Substitutions in a minibinder against a bacterial AraC effector-binding domain-containing protein

Our target was a bacterial AraC effector-binding domain-containing protein, with this sequence: MKNIEPFKIIEIATETTNDSGKAAQDLGKLWEKFFTENIIGKIPNKKSDEIYSIYTDYESNYKGKYTCVIGLKVDSLTDIPEDLVGREFKGGEYLKFIAKGEMPKAVQDTWQEIWAKDETLNRSYTADFEVYDEKSQLGENSEVEIFIAVS

We began from this 71-residue minibinder: DDDEEEDEWDEGHGYSDSVIRGPLKFYIRWLAEDADPDIRAELEELLVKLDEGYPLKDILREFKEVFKKMQ

The two are predicted to dock like this:
Amino acid sequence: MKNIEPFKIIEIATETTNDSGKAAQDLGKLWEKFFTENIIGKIPNKKSDEIYSIYTDYESNYKGKYTCVIGLKVDSLTDIPEDLVGREFKGGEYLKFIAKGEMPKAVQDTWQEIWAKDETLNRSYTADFEVYDEKSQLGENSEVEIFIAVS
Amino acid sequence: DDDEEEDEWDEGHGYSDSVIRGPLKFYIRWLAEDADPDIRAELEELLVKLDEGYPLKDILREFKEVFKKMQ
């Protein structure tokens, strides 16, 4: 159990659902935009270079609609570029999972574990997130932290 | 296009470079699963280059060209 302090993100986002491959398409387009439009370079007041992938605005649980957010932590939301969005996340109590191994399989397997345990984890469905840093591209030794909001 | 590397990256520096490779590999692999054979081959070549540590700027440039073909 981890307590996460409130934090600010400047980001791009899309609404999606896990149904019938829609998430794979919508998230793929969002990541393509993130890579090819230099979203990192547009974000002011960065706190770090870690990339956050955040799942929030859940209509129900992981089987319903939700918003995927990709962005970086920032110190301030006063200077938001016109085509980007600023959000504040309240934090709270989280379970931390560490996806270890070759990517992307390690992250995919970890989400399968989380979904298999959904009914027992007491997920609050406020905001869940993945944190990408330089450890995410170390081949078999790669690590990505995944934080699941709980009550 | 080639000059962009020197503007933002002095020595392969970036935490941005390192942190992008993981999600990029995931996305390219996902696209390859549904791609036509010629496009799949190009995407798989990019995955090999990612694994071999080729410069990210070159990979992204090549990826943009493949993505244009997919529309």

Every structure and every effect on binding here came from a computational prediction, and none was measured.

1. After S16->I, V19->Y, I20->F and W30->F, all in its first helix, the binder was predicted to hold the target more loosely than the baseline, our best design so far and for now the starting one. Neither sequence could be placed on the target with confidence, so we had no contacts to explain the drop. The baseline stayed.

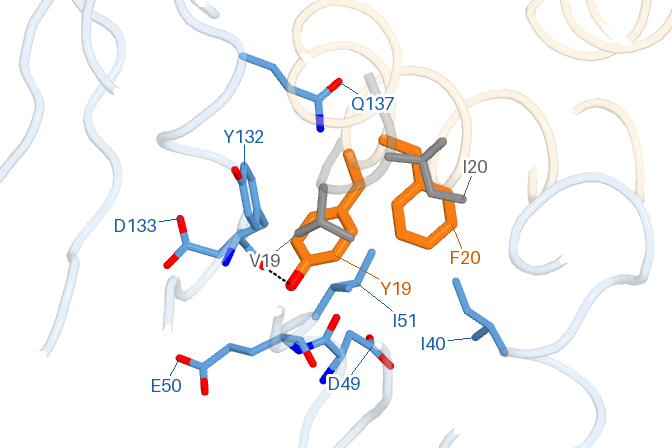
Binder V19->Y and I20->F near target I40, D49, I51 and Y132, with old side chains in gray, new ones in orange and target residues in blue. These views use one predicted model apiece and draw its polar contacts as dashes; the description keeps to bonds found in a majority of the models.

2. The computed verdict on Y15->W and L24->F in helix 1, together with L60->E and F63->Y in helix 3, was essentially unchanged binding. Again there was no reliable placement before or after, so the tie told us little about what these positions tolerate. We kept the starting design.

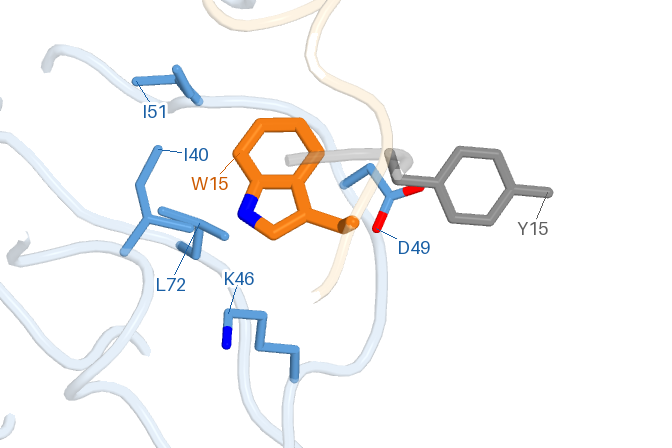
Binder Y15->W near target I40, K46, D49 and I51, with the old binder laid onto the new pose.

3. Put simply, Y27->R in helix 1 made the modelled binder stick far more tightly. For the first time we had a well-defined complex. The binder's R27 lay against target W31 and F35, formed a salt bridge with E130 and hydrogen-bonded to Y132. Arginine suits such a site, since its long stem can rest on aromatic rings while its charged tip reaches an acid. Tyrosine has no positive charge to offer, which may explain the difference. This variant became the baseline.

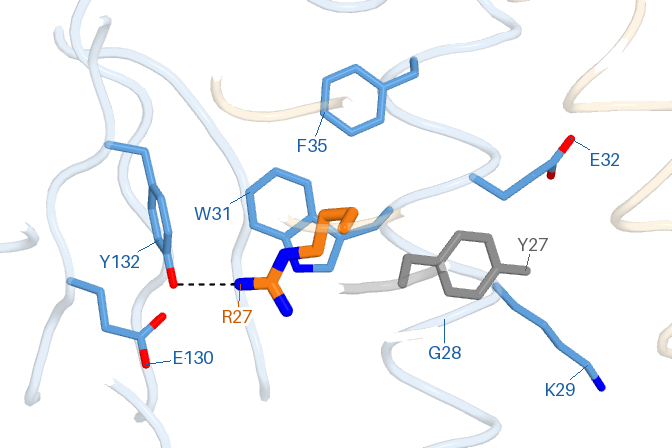
Binder Y27->R among target W31, F35, E130 and Y132.

4. Swapped into the baseline, R29->F in helix 1 severely impaired predicted binding. The arginine had engaged a target loop, through a salt bridge to E102 and a hydrogen bond to the backbone of M103. Phenylalanine can make neither, and it found no lasting contact instead. Elsewhere, binder P23 shifted from target I51 to W31, and binder K25 and F26 left target Q137. Losing the polar attachment was the likeliest cause, and R29 stayed.

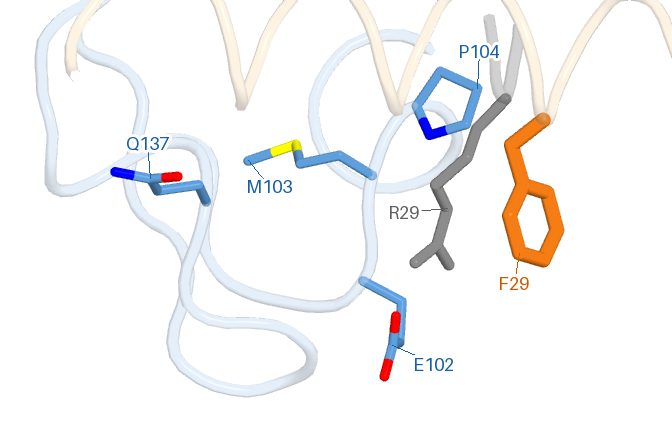
Binder R29->F beside target E102, M103 and P104.

5. After F67->D in helix 3, the binder was expected to hold on far more loosely than the baseline. The ring had rested on G28, K29 and E32 of a target helix, and without it the placement became uncertain. Aspartate probably covered too little of that surface, and it would also have brought a negative charge toward target E32. We kept F67.

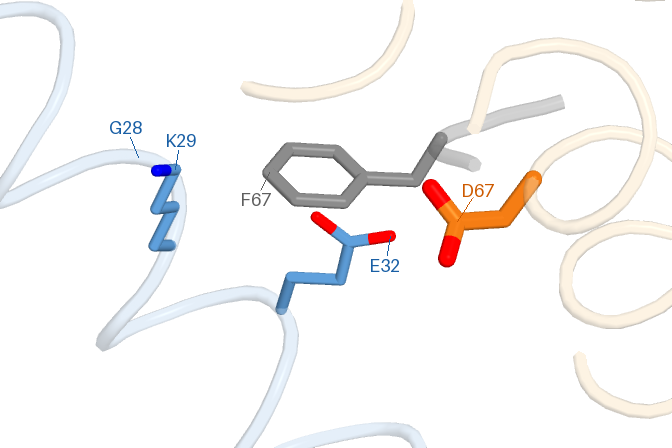
Binder F67->D beside target G28, K29 and E32.

6. The predicted verdict on V19->I with W30->M, both in helix 1, was improved binding. Valine had touched only target D49, whereas the longer isoleucine also reached the hydrophobic I40 and I51. Methionine kept tryptophan's contact with target P104 but gave up V107 and Q108. Meanwhile binder S18 gained a backbone hydrogen bond to target Q137, and binder R29 settled against target P104. The shifts at binder P23, K25 and F26 from variant 4 recurred, suggesting that they had not driven that loss. A snugger fit at position 19 was plausible, but we could not divide the credit. Both substitutions entered the baseline.

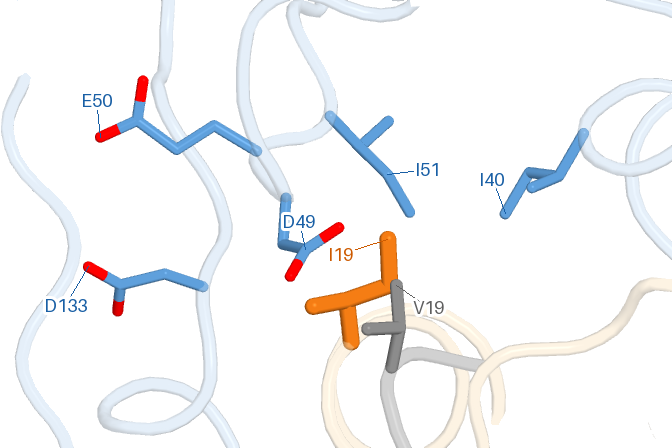
Binder V19->I near target I40, D49 and I51.

7. In short, G14->S in a loop, with Y15->S, S16->R and P23->A in helix 1, made the binder stick more tightly in the prediction. Position 14 had no persistent contact either way. Positions 15 and 16, previously unengaged, now joined the interface: S15 hydrogen-bonded to target E134, and R16 lay along target I40, K46 and D49, forming a salt bridge with D49 despite the like charge of K46 nearby. Binder I19 traded target I40 for E134.

At binder position 23, proline had touched target W31, F35 and Y132, while alanine touched only F35. Alanine generally suits a helix better than proline, which might have outweighed the lost contacts. No substitution could be credited individually, and all four were carried forward.

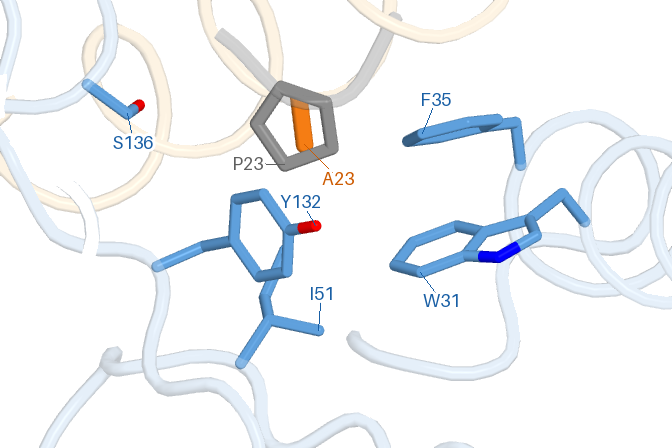
Binder P23->A near target W31, F35, I51 and Y132.

8. Introduced into the baseline, R16->Q, S18->D and I20->H in helix 1, plus F63->Q in helix 3, sharply impaired predicted binding. The binder no longer had a dependable position on the target. Previously R16 had paired with target D49, S18 had hydrogen-bonded to target Q137, I20 had sat against target F35 and I40, and F63 had covered target E32 and T36. Making those last two hydrophobic side chains polar was a plausible cause, though this variant could not single one out. The baseline stood.

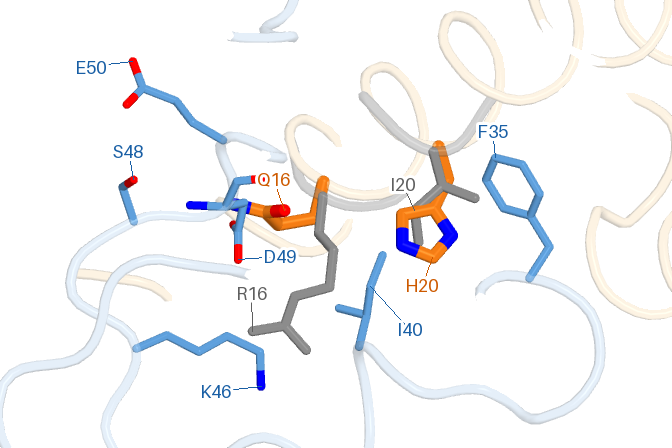
Binder R16->Q and I20->H near target F35, I40, K46 and D49, with the variant laid onto the earlier design's pose.

9. After S18->R in helix 1, the modelled binder held on about as tightly as the baseline. The backbone hydrogen bond to target Q137 survived, while serine's other hydrogen bond to Q137 gave way to a salt bridge with target E134. Apparently one polar contact was worth about as much as the other. We retained S18.

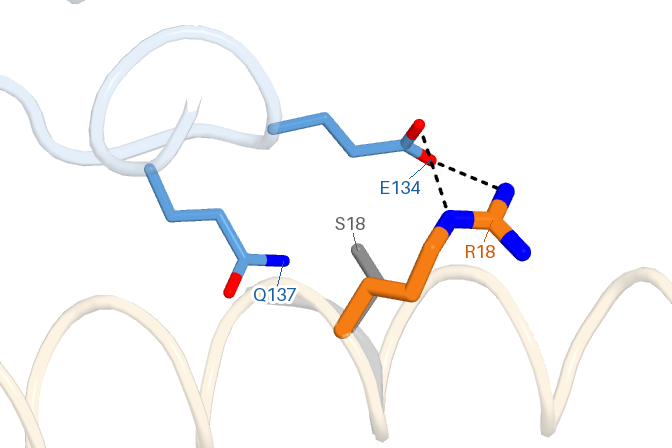
Binder S18->R beside target E134 and Q137.

10. The verdict on M30->V in helix 1 was no real change in predicted binding. Both side chains rested on target P104, so a small hydrophobic residue seemed sufficient there. Binder W9 also picked up a contact with target N38, to no evident benefit. M30 remained.

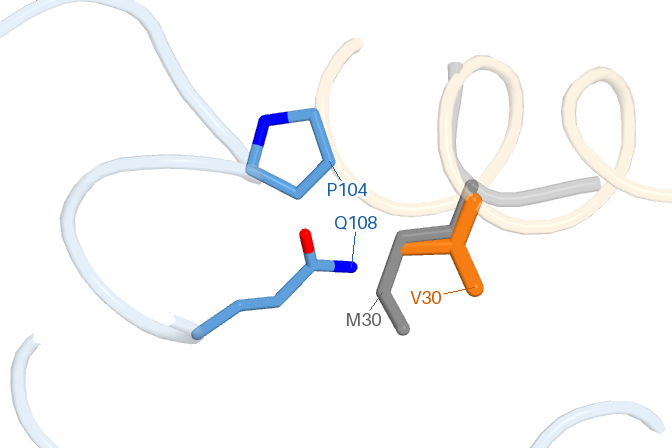
Binder M30->V near target P104 and Q108.

11. Put simply, A23->F with M30->I, both in helix 1, was predicted to make the binder stick far less tightly. Where alanine had touched only target F35, phenylalanine also reached F34, I51, I70 and Y132. That might sound attractive, but binder R27 came away from target F35, and binder S18 lost its backbone hydrogen bond to target Q137. Position 30 still met target P104. Since valine had been tolerated there, the likelier problem was the bulky ring at 23 displacing its neighbors, although it was not tested alone. We took neither substitution.

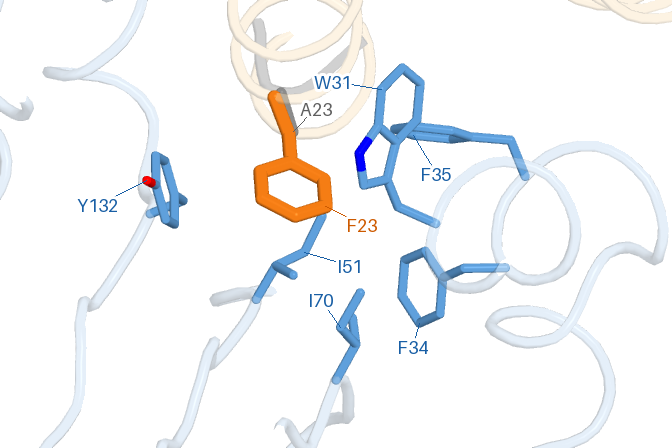
Binder A23->F among target W31, F34, F35, I51, I70 and Y132.

12. Swapped into the baseline, G22->L and F26->L in helix 1 greatly impaired computed binding, and left the binder's position unresolved. Glycine had only grazed target S136 and Q137, where a leucine may have lacked room. F26 had nestled among target M103, P104, V107 and Y132, a largely hydrophobic patch that leucine might fill less well. Either crowding or underfilling could have been responsible, and the baseline was unchanged.

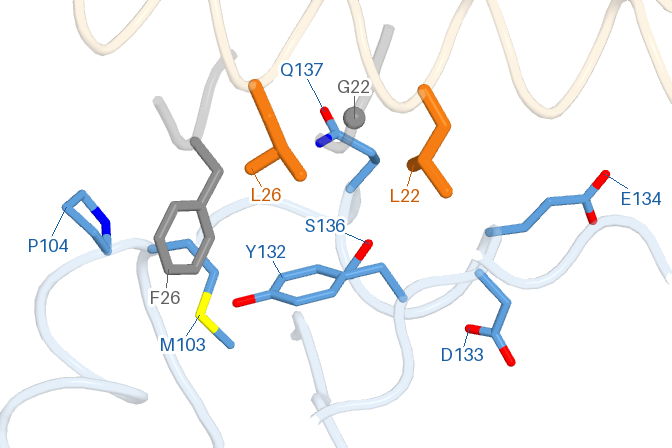
Binder F26->L and G22->L near target M103, P104, Y132, S136 and Q137.

13. After E33->Q in helix 1, the binder was expected to hold on about as tightly as before. Both residues merely brushed target P104 and Q108, so the negative charge seemed to matter little at this edge of the interface. We kept E33.

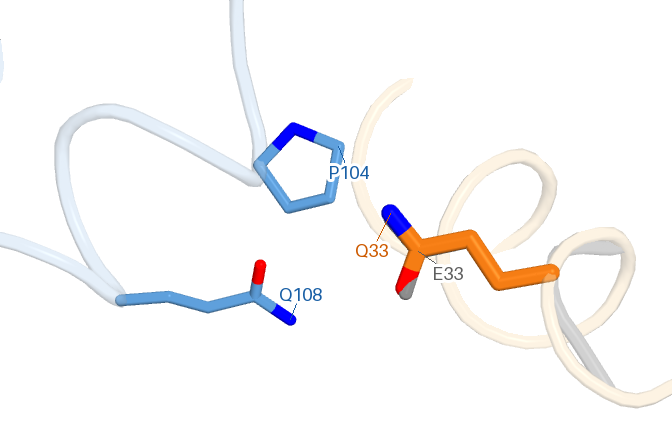
Binder E33->Q near target P104 and Q108.

14. The computed verdict on S15->G and R16->H in helix 1, with L60->K and F67->D in helix 3, was greatly reduced binding. No trustworthy complex emerged. In the baseline these four had contacted, respectively, target E134, the patch around D49, F35, and the stretch from G28 to E32. F67->D had already caused such a loss on its own in variant 5, so it might have sufficed here, and we could say little about the other three. None was adopted.

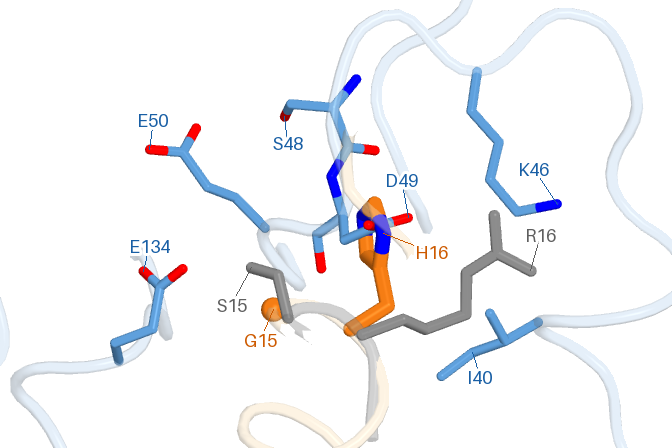
Binder R16->H and S15->G near target I40, K46, D49 and E134, with the variant laid onto the earlier design's pose.

15. Quite simply, F63->E in helix 3 made the modelled binder stick far less tightly. Phenylalanine had lain across target E32 and T36, and with glutamate the binder could not be reliably placed. As at position 67, we had probably lost a broad ring contact while setting an acid next to target E32. This single substitution also strengthened the suspicion that F63->Q had hurt variant 8. F63 stayed.

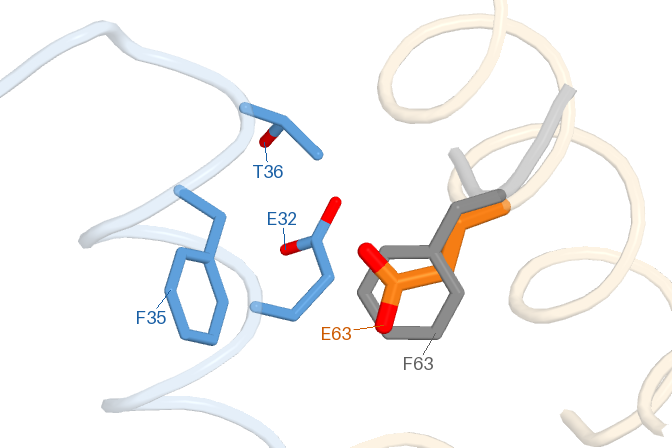
Binder F63->E near target E32, F35 and T36, with the variant laid onto the earlier design's pose.

16. Brought into the baseline, R29->I in helix 1 and F67->T in helix 3 heavily impaired predicted binding. Isoleucine still touched target P104 but lost the salt bridge to E102 and the hydrogen bond to the M103 backbone. Threonine stayed against target E32 and even hydrogen-bonded to it, but no longer reached G28 or K29. Both binder positions had been sensitive when changed alone, so both may have contributed. We left the baseline as it was.

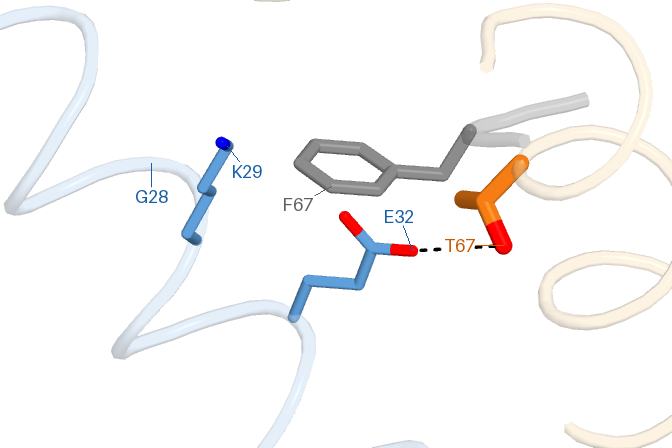
Binder F67->T beside target G28, K29 and E32.

17. After R16->A in helix 1, the binder was predicted to hold on about as tightly as the baseline. Alanine still touched target D49, but the salt bridge was gone, as were the contacts with I40 and K46. Perhaps repulsion from target K46 had been offsetting the attraction to D49. The result suggested that arginine was not essential to the gain in variant 7, and that its loss did not explain variants 8 and 14. With nothing gained, R16 remained.

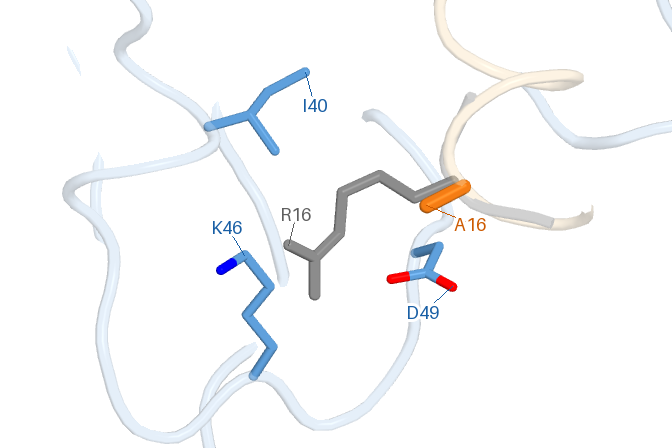
Binder R16->A near target I40, K46 and D49.

18. The verdict on A23->D with R27->L, both in helix 1, was a large drop in predicted binding. Leucine preserved the contacts with target W31 and F35, but could not bond to E130 or Y132. Aspartate touched target F35 and Y132, putting a charge in aromatic surroundings where it was probably costly to bury. The result fitted the importance of arginine's polar tip suggested by variant 3, though the two effects could not be separated. Neither substitution was kept.

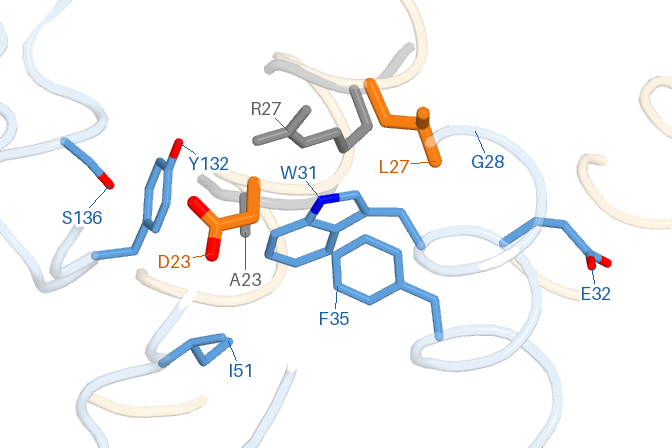
Binder R27->L and A23->D near target W31, F35, I51 and Y132.

19. Put simply, E33->L in helix 1 with F63->N in helix 3 was expected to make the binder stick far less tightly. Its placement again became uncertain. E33 had made only glancing contact with target P104 and Q108 and had tolerated glutamine, whereas F63 had covered target E32 and T36. Losing the ring was thus the likelier cause. Asparagine is neutral, which suggested that charge repulsion was not the whole story at position 63. The baseline held.

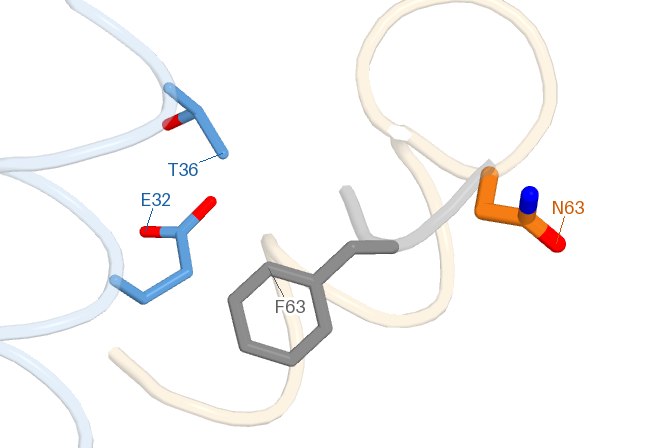
Binder F63->N beside target E32 and T36, with the variant laid onto the earlier design's pose.

The best design overall was therefore variant 7, carrying G14->S, Y15->S, S16->R, V19->I, P23->A, Y27->R and W30->M. It had a confidently modelled interface and was predicted to bind far better than the start. Here is its sequence: DDDEEEDEWDEGHSSRDSIIRGALKFRIRMLAEDADPDIRAELEELLVKLDEGYPLKDILREFKEVFKKMQ

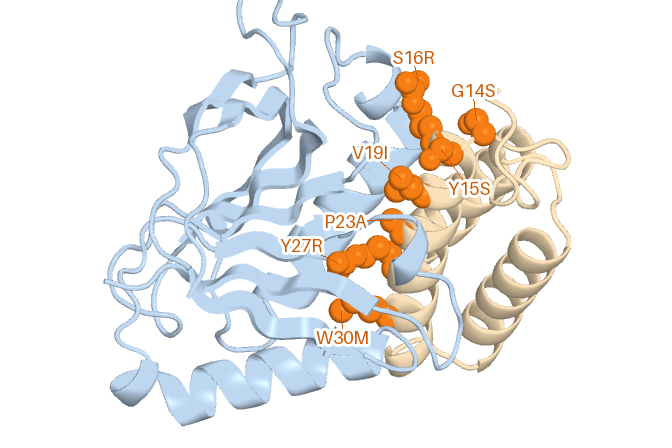
The whole final complex, with the target in pale blue, the binder in pale orange and side chains that differ from the start as orange spheres.

So what did this target want from a binder? The predictions favored, above all, two arginines on helix 1. Binder R27 lay on target W31 and F35 while bonding to E130 and Y132, and binder R29 held the target loop at E102 and M103. They also favored phenylalanines at binder positions 63 and 67, covering the target helix from G28 to T36.

Around these, the favored design placed binder I20, L24 and L60 against target F35, binder I19 against target I51, and binder F26 in the patch by target M103 and V107, with small residues at binder positions 22 and 23. The evidence here was weaker, because these positions changed only in combinations. Binder positions 16, 18, 30 and 33 each accepted a single substitution with little predicted effect.

The predictions argued against replacing either key arginine with a hydrophobic residue, against acidic or small polar residues at 63 and 67, and more tentatively against bulk at 22 or 23 and charge at 23. Extra contacts were no guarantee of better predicted binding, particularly when established ones were lost along the way.